Biochemist: The target is a STAS/SEC14 domain-containing protein from an Anaerolineae bacterium.

Target sequence: MTNFSIEMLDDLPVILTTYFEDYGGSDDVAAFSKELIPMFDRATEKLYHLIDMRRATLSFNDIMTSTDYCIKRPEGFANHANFQAFALITERKMFQSIARGLGTATFGNLNVPVVPTVEEALDWVRRDCAMRQTA

Starting minibinder sequence: MTEEEKKELARKYLEKYKKSKNAEEVMKEFTEELAEKYGMTPDEVGEEQVEQLELEIEIEKEENQ

Predicted structure:
């Protein structure tokens, strides 16, 4: 609990995660997942997962190993039945490349927005929710 | 590193990622190769790894044509 926080929002089907400066990626991803997955288990609708990485100091290696866990492994949140989509909140340039990689079959086959603020991430969720309601 | 060396390295590590169940081991090997074979500092390794990811994406797109 000391190096991340996880919050369910009241007005949107959103889990908001914040990684703090000392979040270490692969070492912490299992502990994080243990807290996160029950929130998806309890959901009555599909949930968006917003990950605020603006404080995180993760290396490229840390990001690749945690991405592998979260996206490619069956115990990762992106494979949960109640998973809708996720977005990254950061201005770090390398995450643009990482998001492009996630769009490929090798690295995840996911379309992952990267936005600089929580508000922009929430705006994306609102637009995506609105589009799905008309389907 | 020449453009051809970069592409060869990107293809090598793309294949390792496709086959591996342990991305941490692949990333360790990649980091060590850049540092030892190509003499890169930790900052240079990080920058090259991002560039290498872009090359891997490009290679995968070409193979899926």

Structural biologist: Every structure and every effect on binding discussed here is computed rather than measured.

Biochemist: What happens on changing the binder's valine 50 to methionine?

Structural biologist: Val50, in helix 3, rests against the target's Phe60 and Met94. The mutant is less likely to bind, by the model. Met50 keeps Met94 but trades Phe60 for Ser97, and the binder's Gln49 loses its hydrogen bond to target Asn61. The longer side chain may unsettle the neighboring fit.

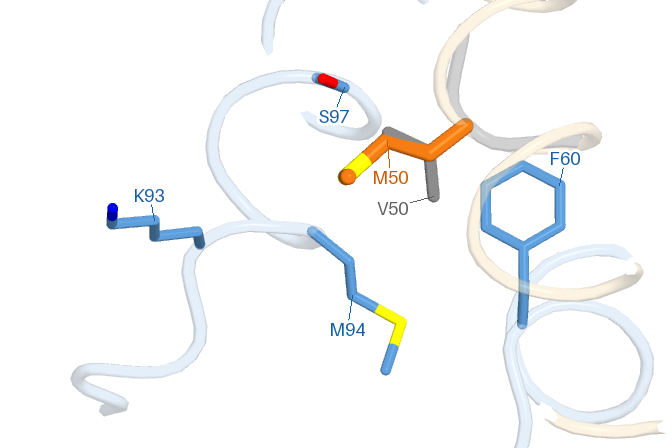
Valine 50 to methionine, with the old side chain gray, the new one orange, and target Phe60, Lys93, Met94 and Ser97 blue. The close-ups each come from a single predicted structure, whose polar contacts are dashed; the text counts only contacts that most of the models share.

Biochemist: And glutamate 54 to methionine, a turn further along?

Structural biologist: Glu54 lies against the target's Ser97, hydrogen-bonds to it and forms a salt bridge with Arg100. Predicted binding is sharply reduced, and the binder cannot be placed reliably. Methionine has similar reach but no carboxylate, suggesting that those polar interactions matter.

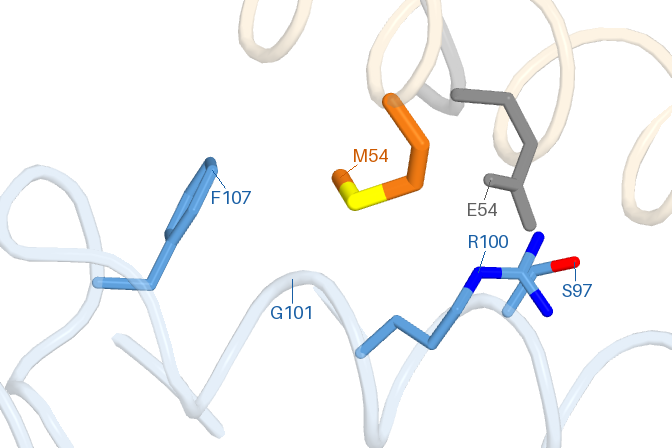
Glutamate 54 to methionine, near target Ser97, Arg100, Gly101 and Phe107.

Biochemist: What about lysine 21 to asparagine, glutamate 24 to tryptophan and valine 50 to alanine together?

Structural biologist: Lys21, in a binder loop, has no stable target contact. Glu24, in helix 2, touches target Thr65, while Val50 meets Phe60 and Met94. The combination is predicted to diminish binding greatly. The binder shifts, with Trp24 against the target's Met64, Thr67, Lys72, Leu102 and Phe107. Ala50 retains only Met94, Asn21 stays free, and the binder's Leu14 and Lys18 leave target Thr106. The bulky indole may displace the binder, though its effect cannot be separated from the others.

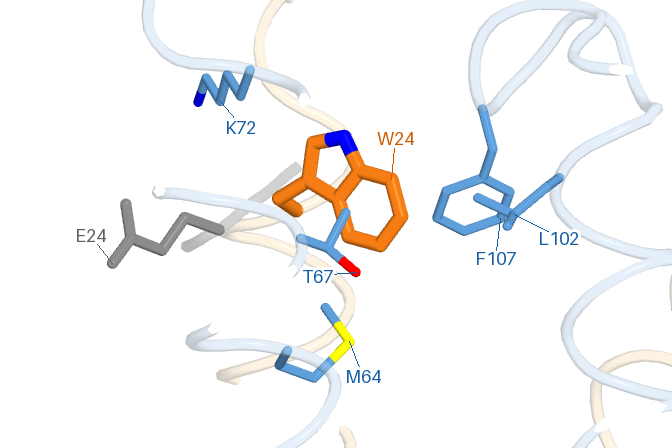
Glutamate 24 to tryptophan, with the old binder laid onto the new pose, among target Met64, Thr67, Lys72, Leu102 and Phe107.

Biochemist: Suppose helix 3 takes leucine 53 to phenylalanine, isoleucine 57 to glutamate and glutamate 60 to serine.

Structural biologist: Leu53 nestles among the target's Phe60, Ser97, Ile98 and Phe107, and Ile57 covers Arg100, Gly101 and Thr104. The binder's Glu60 hydrogen-bonds to a target loop at Ala105 and Thr106. By the model, this mutant is far less likely to bind, and no dependable pose emerges. Crowding at 53, a charge replacing nonpolar packing at 57 and shorter reach at 60 could each contribute.

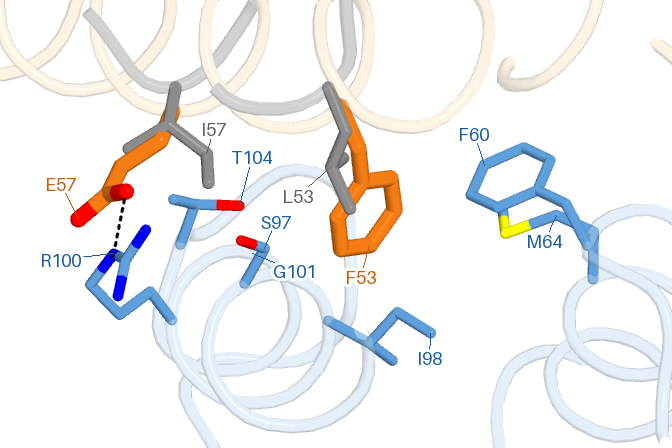
Leucine 53 to phenylalanine and isoleucine 57 to glutamate, with target residues including Phe60, Ile98, Arg100 and Thr104.

Biochemist: How does glutamate 54 to arginine fare?

Structural biologist: This reverses the charge of the residue paired with target Ser97 and Arg100. Predicted binding falls steeply, leaving the binder's placement uncertain. Repulsion from Arg100 is plausible, but neutral methionine also fares badly, so losing the carboxylate may be enough.

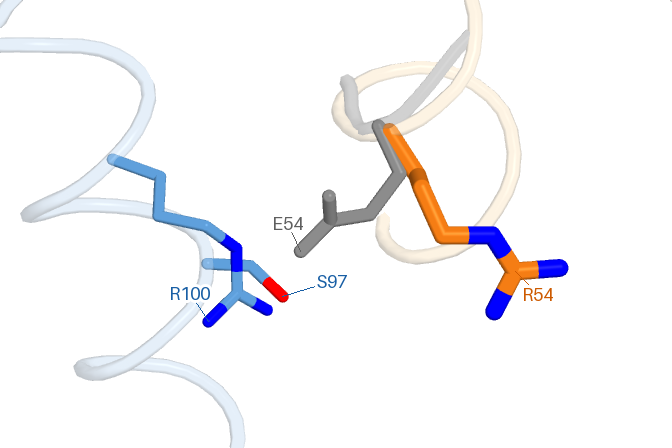
Glutamate 54 to arginine, laid onto the earlier design's pose beside target Ser97 and Arg100.

Biochemist: And glutamate 54 to serine?

Structural biologist: A small hydroxyl group replaces the acid that reaches target Ser97 and Arg100. Predicted binding is again greatly reduced, with no trustworthy pose. Nonpolar, positive and small polar replacements all suffer, so the position probably needs negative charge, perhaps at glutamate's length.

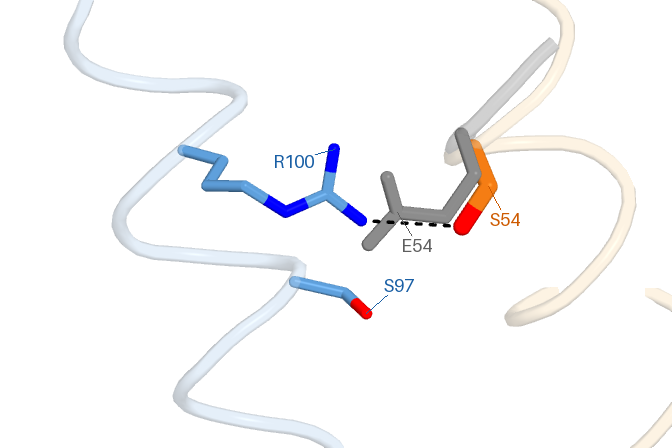
Glutamate 54 to serine, beside target Ser97 and Arg100.

Biochemist: What comes of combining glutamate 8 to lysine, valine 45 to isoleucine and glutamine 49 to alanine?

Structural biologist: Glu8 in helix 1 and Val45 in helix 3 make no lasting target contact. Gln49 leans on target Phe60 and hydrogen-bonds to Asn61. These substitutions are predicted to diminish binding, so the starting design remains the baseline. Lys8 and Ile45 stay off the interface, and Ala49 keeps only Phe60. The binder moves, bringing its Tyr17 and Ser20 to target Lys72 while its Leu53 leaves Phe60 and Ser97. The missing amide at 49 is a reasonable suspect, though it is not isolated here.

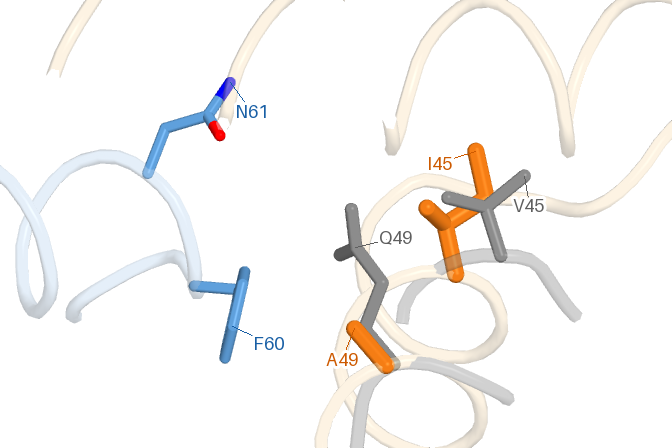
Glutamine 49 to alanine and valine 45 to isoleucine, with target Phe60 and Asn61.

Biochemist: What about threonine 31 to serine?

Structural biologist: Thr31, in helix 2, hydrogen-bonds to target Asn61. Predicted binding is improved, and this mutant becomes the baseline. Ser31 preserves the bond, and the binder's Met27 gains a backbone hydrogen bond with Asn61. Removing a methyl group may let the helix settle more comfortably against that asparagine.

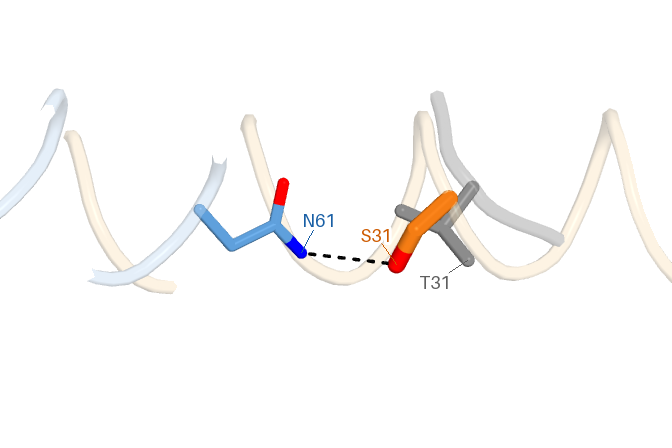
Threonine 31 to serine, next to target Asn61.

Biochemist: On that baseline, what does glutamine 49 to leucine do?

Structural biologist: Gln49 still touches target Phe60 and bonds to Asn61. The model makes this mutant much less likely to bind. Leu49 only grazes Phe60, and the binder shifts, losing the new backbone bond at Met27 and pulling Leu53 off target Ser97 and Ile98. Leucine cannot replace the amide's hydrogen bond, which may help hold the binder in register.

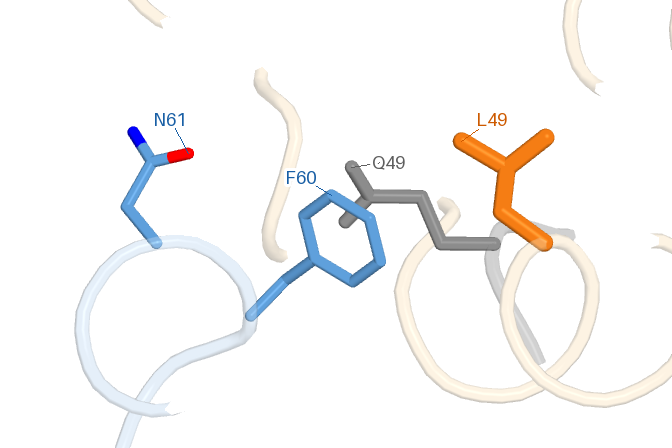
Glutamine 49 to leucine, with target Phe60 and Asn61.

Biochemist: And methionine 27 to alanine?

Structural biologist: Met27, in helix 2, lies against target Asn61 and Met64, besides making that backbone bond. Predicted binding is essentially unchanged, and the baseline keeps methionine. Ala27 touches target Phe60 and Met64. The binder's Ser20 and Ala23 gain backbone hydrogen bonds with target Lys72 and Asp68 respectively, while its Val50 loses Phe60. The gains and losses may cancel.

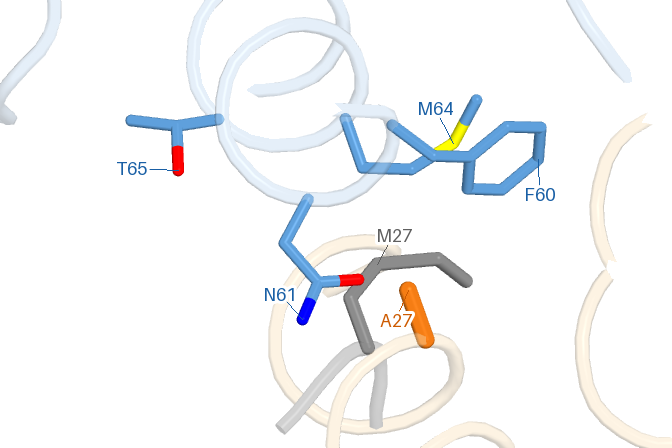
Methionine 27 to alanine, among target Phe60, Asn61, Met64 and Thr65.

Biochemist: How about glutamate 24 to threonine?

Structural biologist: In this baseline, Glu24 hydrogen-bonds to target Ser26 and touches Thr65. The substitution is predicted to diminish binding severely. Thr24 keeps Thr65 but loses Ser26, and the binder's Lys18, Ala23 and Met27 also give up interactions. The short, branched side chain probably lacks the reach, and it may suit the helix less well.

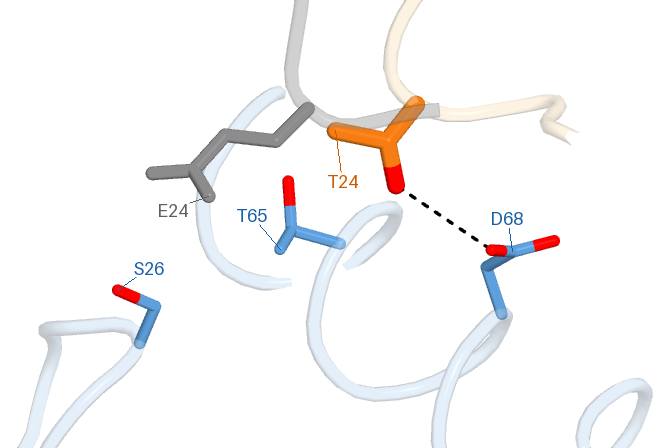
Glutamate 24 to threonine, with target Ser26, Thr65 and Asp68.

Biochemist: What happens with glutamine 49 to glutamate?

Structural biologist: The side chain meeting target Phe60 and Asn61 keeps its shape but becomes charged. Predicted binding drops sharply, and no reliable arrangement appears. Glutamate cannot donate a hydrogen bond and is costly to shield from water. Together with the leucine result, this suggests a preference for a neutral amide.

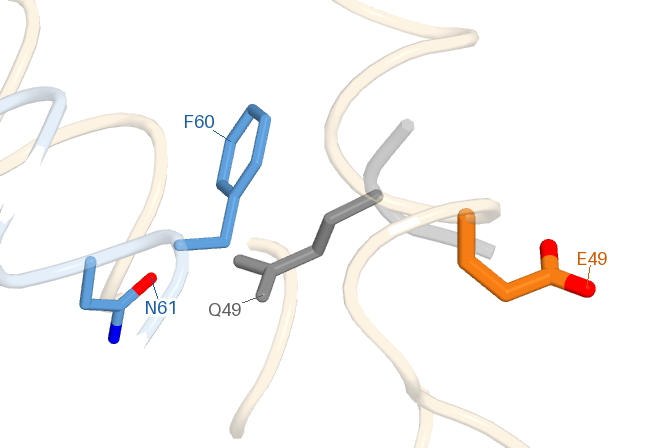
Glutamine 49 to glutamate, laid onto the earlier design's pose by target Phe60 and Asn61.

Biochemist: Suppose the binder combines tyrosine 17 to phenylalanine, asparagine 22 to serine and methionine 27 to alanine.

Structural biologist: In the baseline, Tyr17 of helix 1 hydrogen-bonds to target Asp68 and touches Thr106 and Phe107. The loop residue Asn22 has no settled partner, and Met27 meets target Asn61 and Met64. The trio is predicted to boost binding and becomes the baseline.

Phe17 keeps Phe107, Ser22 now bonds to Asp68, and Ala27 sits against Phe60 and Met64. The backbone bonds at binder Ser20 and Ala23 appear again. Since Ala27 alone makes little difference, the gain seems to need at least one of its companions, perhaps through handing Asp68 over to the binder's loop.

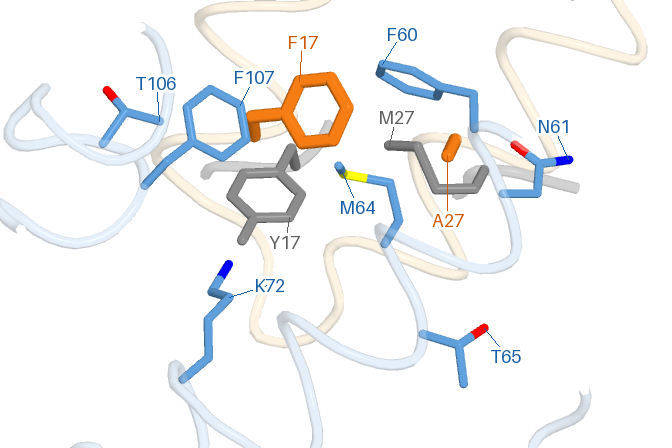
Tyrosine 17 to phenylalanine and methionine 27 to alanine, with target residues including Phe60, Met64, Thr106 and Phe107.

Biochemist: How does glutamine 49 to leucine behave in this new setting?

Structural biologist: Gln49 has the same target partners, Phe60 and Asn61. Once more the mutant is far less likely to bind, by the model. This time Leu49 does rest against Phe60, which suggests that nonpolar contact cannot make up for the bond to Asn61.

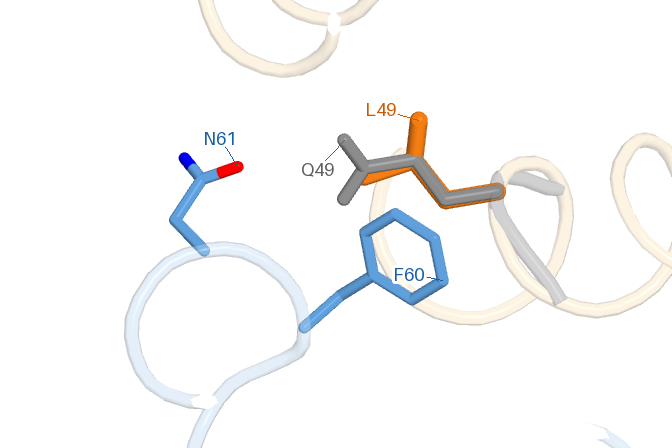
Glutamine 49 to leucine, beside target Phe60 and Asn61.

Biochemist: And glutamate 56 to methionine?

Structural biologist: Glu56, in helix 3, only brushes target Phe107. Predicted binding is improved, so Met56 joins the baseline. It makes no persistent target contact, and the binder's Glu60 loses its bond to the backbone of target Ala105. The contacts do not explain this gain.

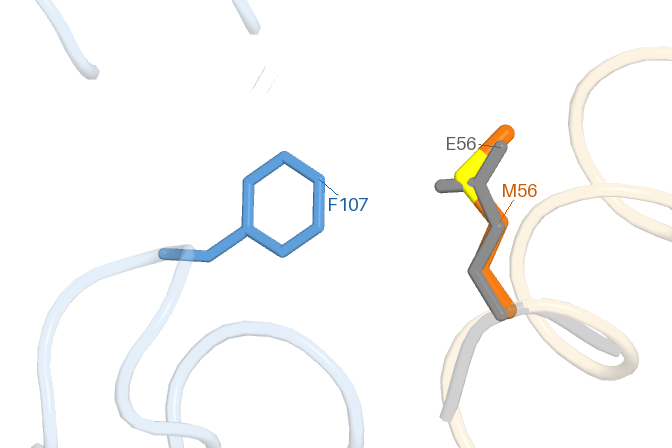
Glutamate 56 to methionine, near target Phe107.

Biochemist: What about alanine 27 to methionine, restoring the original residue?

Structural biologist: Ala27 now fits against target Phe60, Asn61 and Met64. The reversal reduces predicted binding, so alanine stays. Met27 keeps those partners and adds Thr65, but binder Ser20 and Ser22 lose their bonds to target Lys72 and Asp68, and binder Ala23 leaves Met64. A small residue probably lets the loop engage. That may count for more once Ser22 is present, which would fit the earlier neutral result.

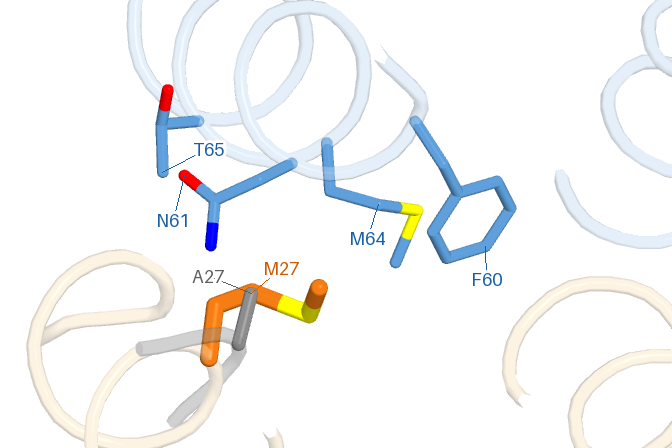
Alanine 27 to methionine, among target Phe60, Asn61, Met64 and Thr65.

Biochemist: Which design comes out best overall?

Structural biologist: The one carrying tyrosine 17 to phenylalanine, asparagine 22 to serine, methionine 27 to alanine, threonine 31 to serine and glutamate 56 to methionine. By the model it is far more likely to bind than the starting design, and its interface is confidently predicted.

Final sequence: MTEEEKKELARKYLEKFKKSKSAEEVAKEFSEELAEKYGMTPDEVGEEQVEQLELMIEIEKEENQ

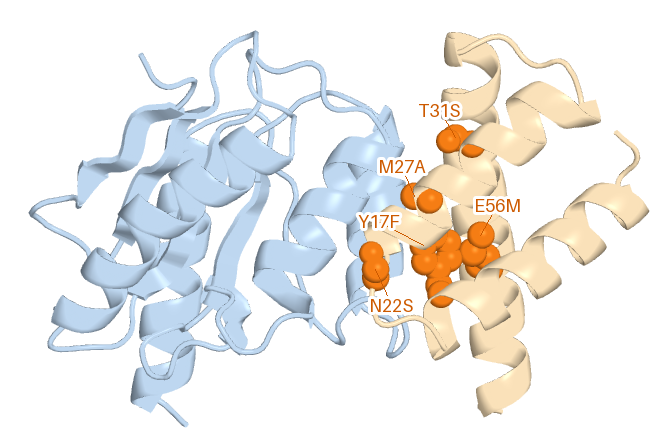
The whole final complex, with the target pale blue, the binder pale orange and side chains that differ from the start as orange spheres.

Biochemist: So what does this target want from a binder?

Structural biologist: The predictions favor nonpolar cover for the target's Phe60, Met64, Met94, Ile98 and Phe107, supplied by the binder's Phe17, Ala23, Ala27, Val50 and Leu53, with Ile57 alongside. Around that patch they favor specific polar partners: glutamate at 54 for target Ser97 and Arg100, glutamine at 49 and serine at 31 for target Asn61, and glutamate at 24 near target Thr65. The binder's Glu60 holds target Thr106, though its individual worth is untested.

Alanine at 27 is favored in the company of Phe17 and Ser22, where the binder's loop reaches target Asp68 and Lys72. Methionine at 56 is favored for reasons that remain unclear. The predictions argue against removing the charge at 54, replacing the amide at 49, shortening 24 to threonine or lengthening 50 to methionine. Extra contacts from a larger side chain appear to be a poor trade when they cost established ones nearby.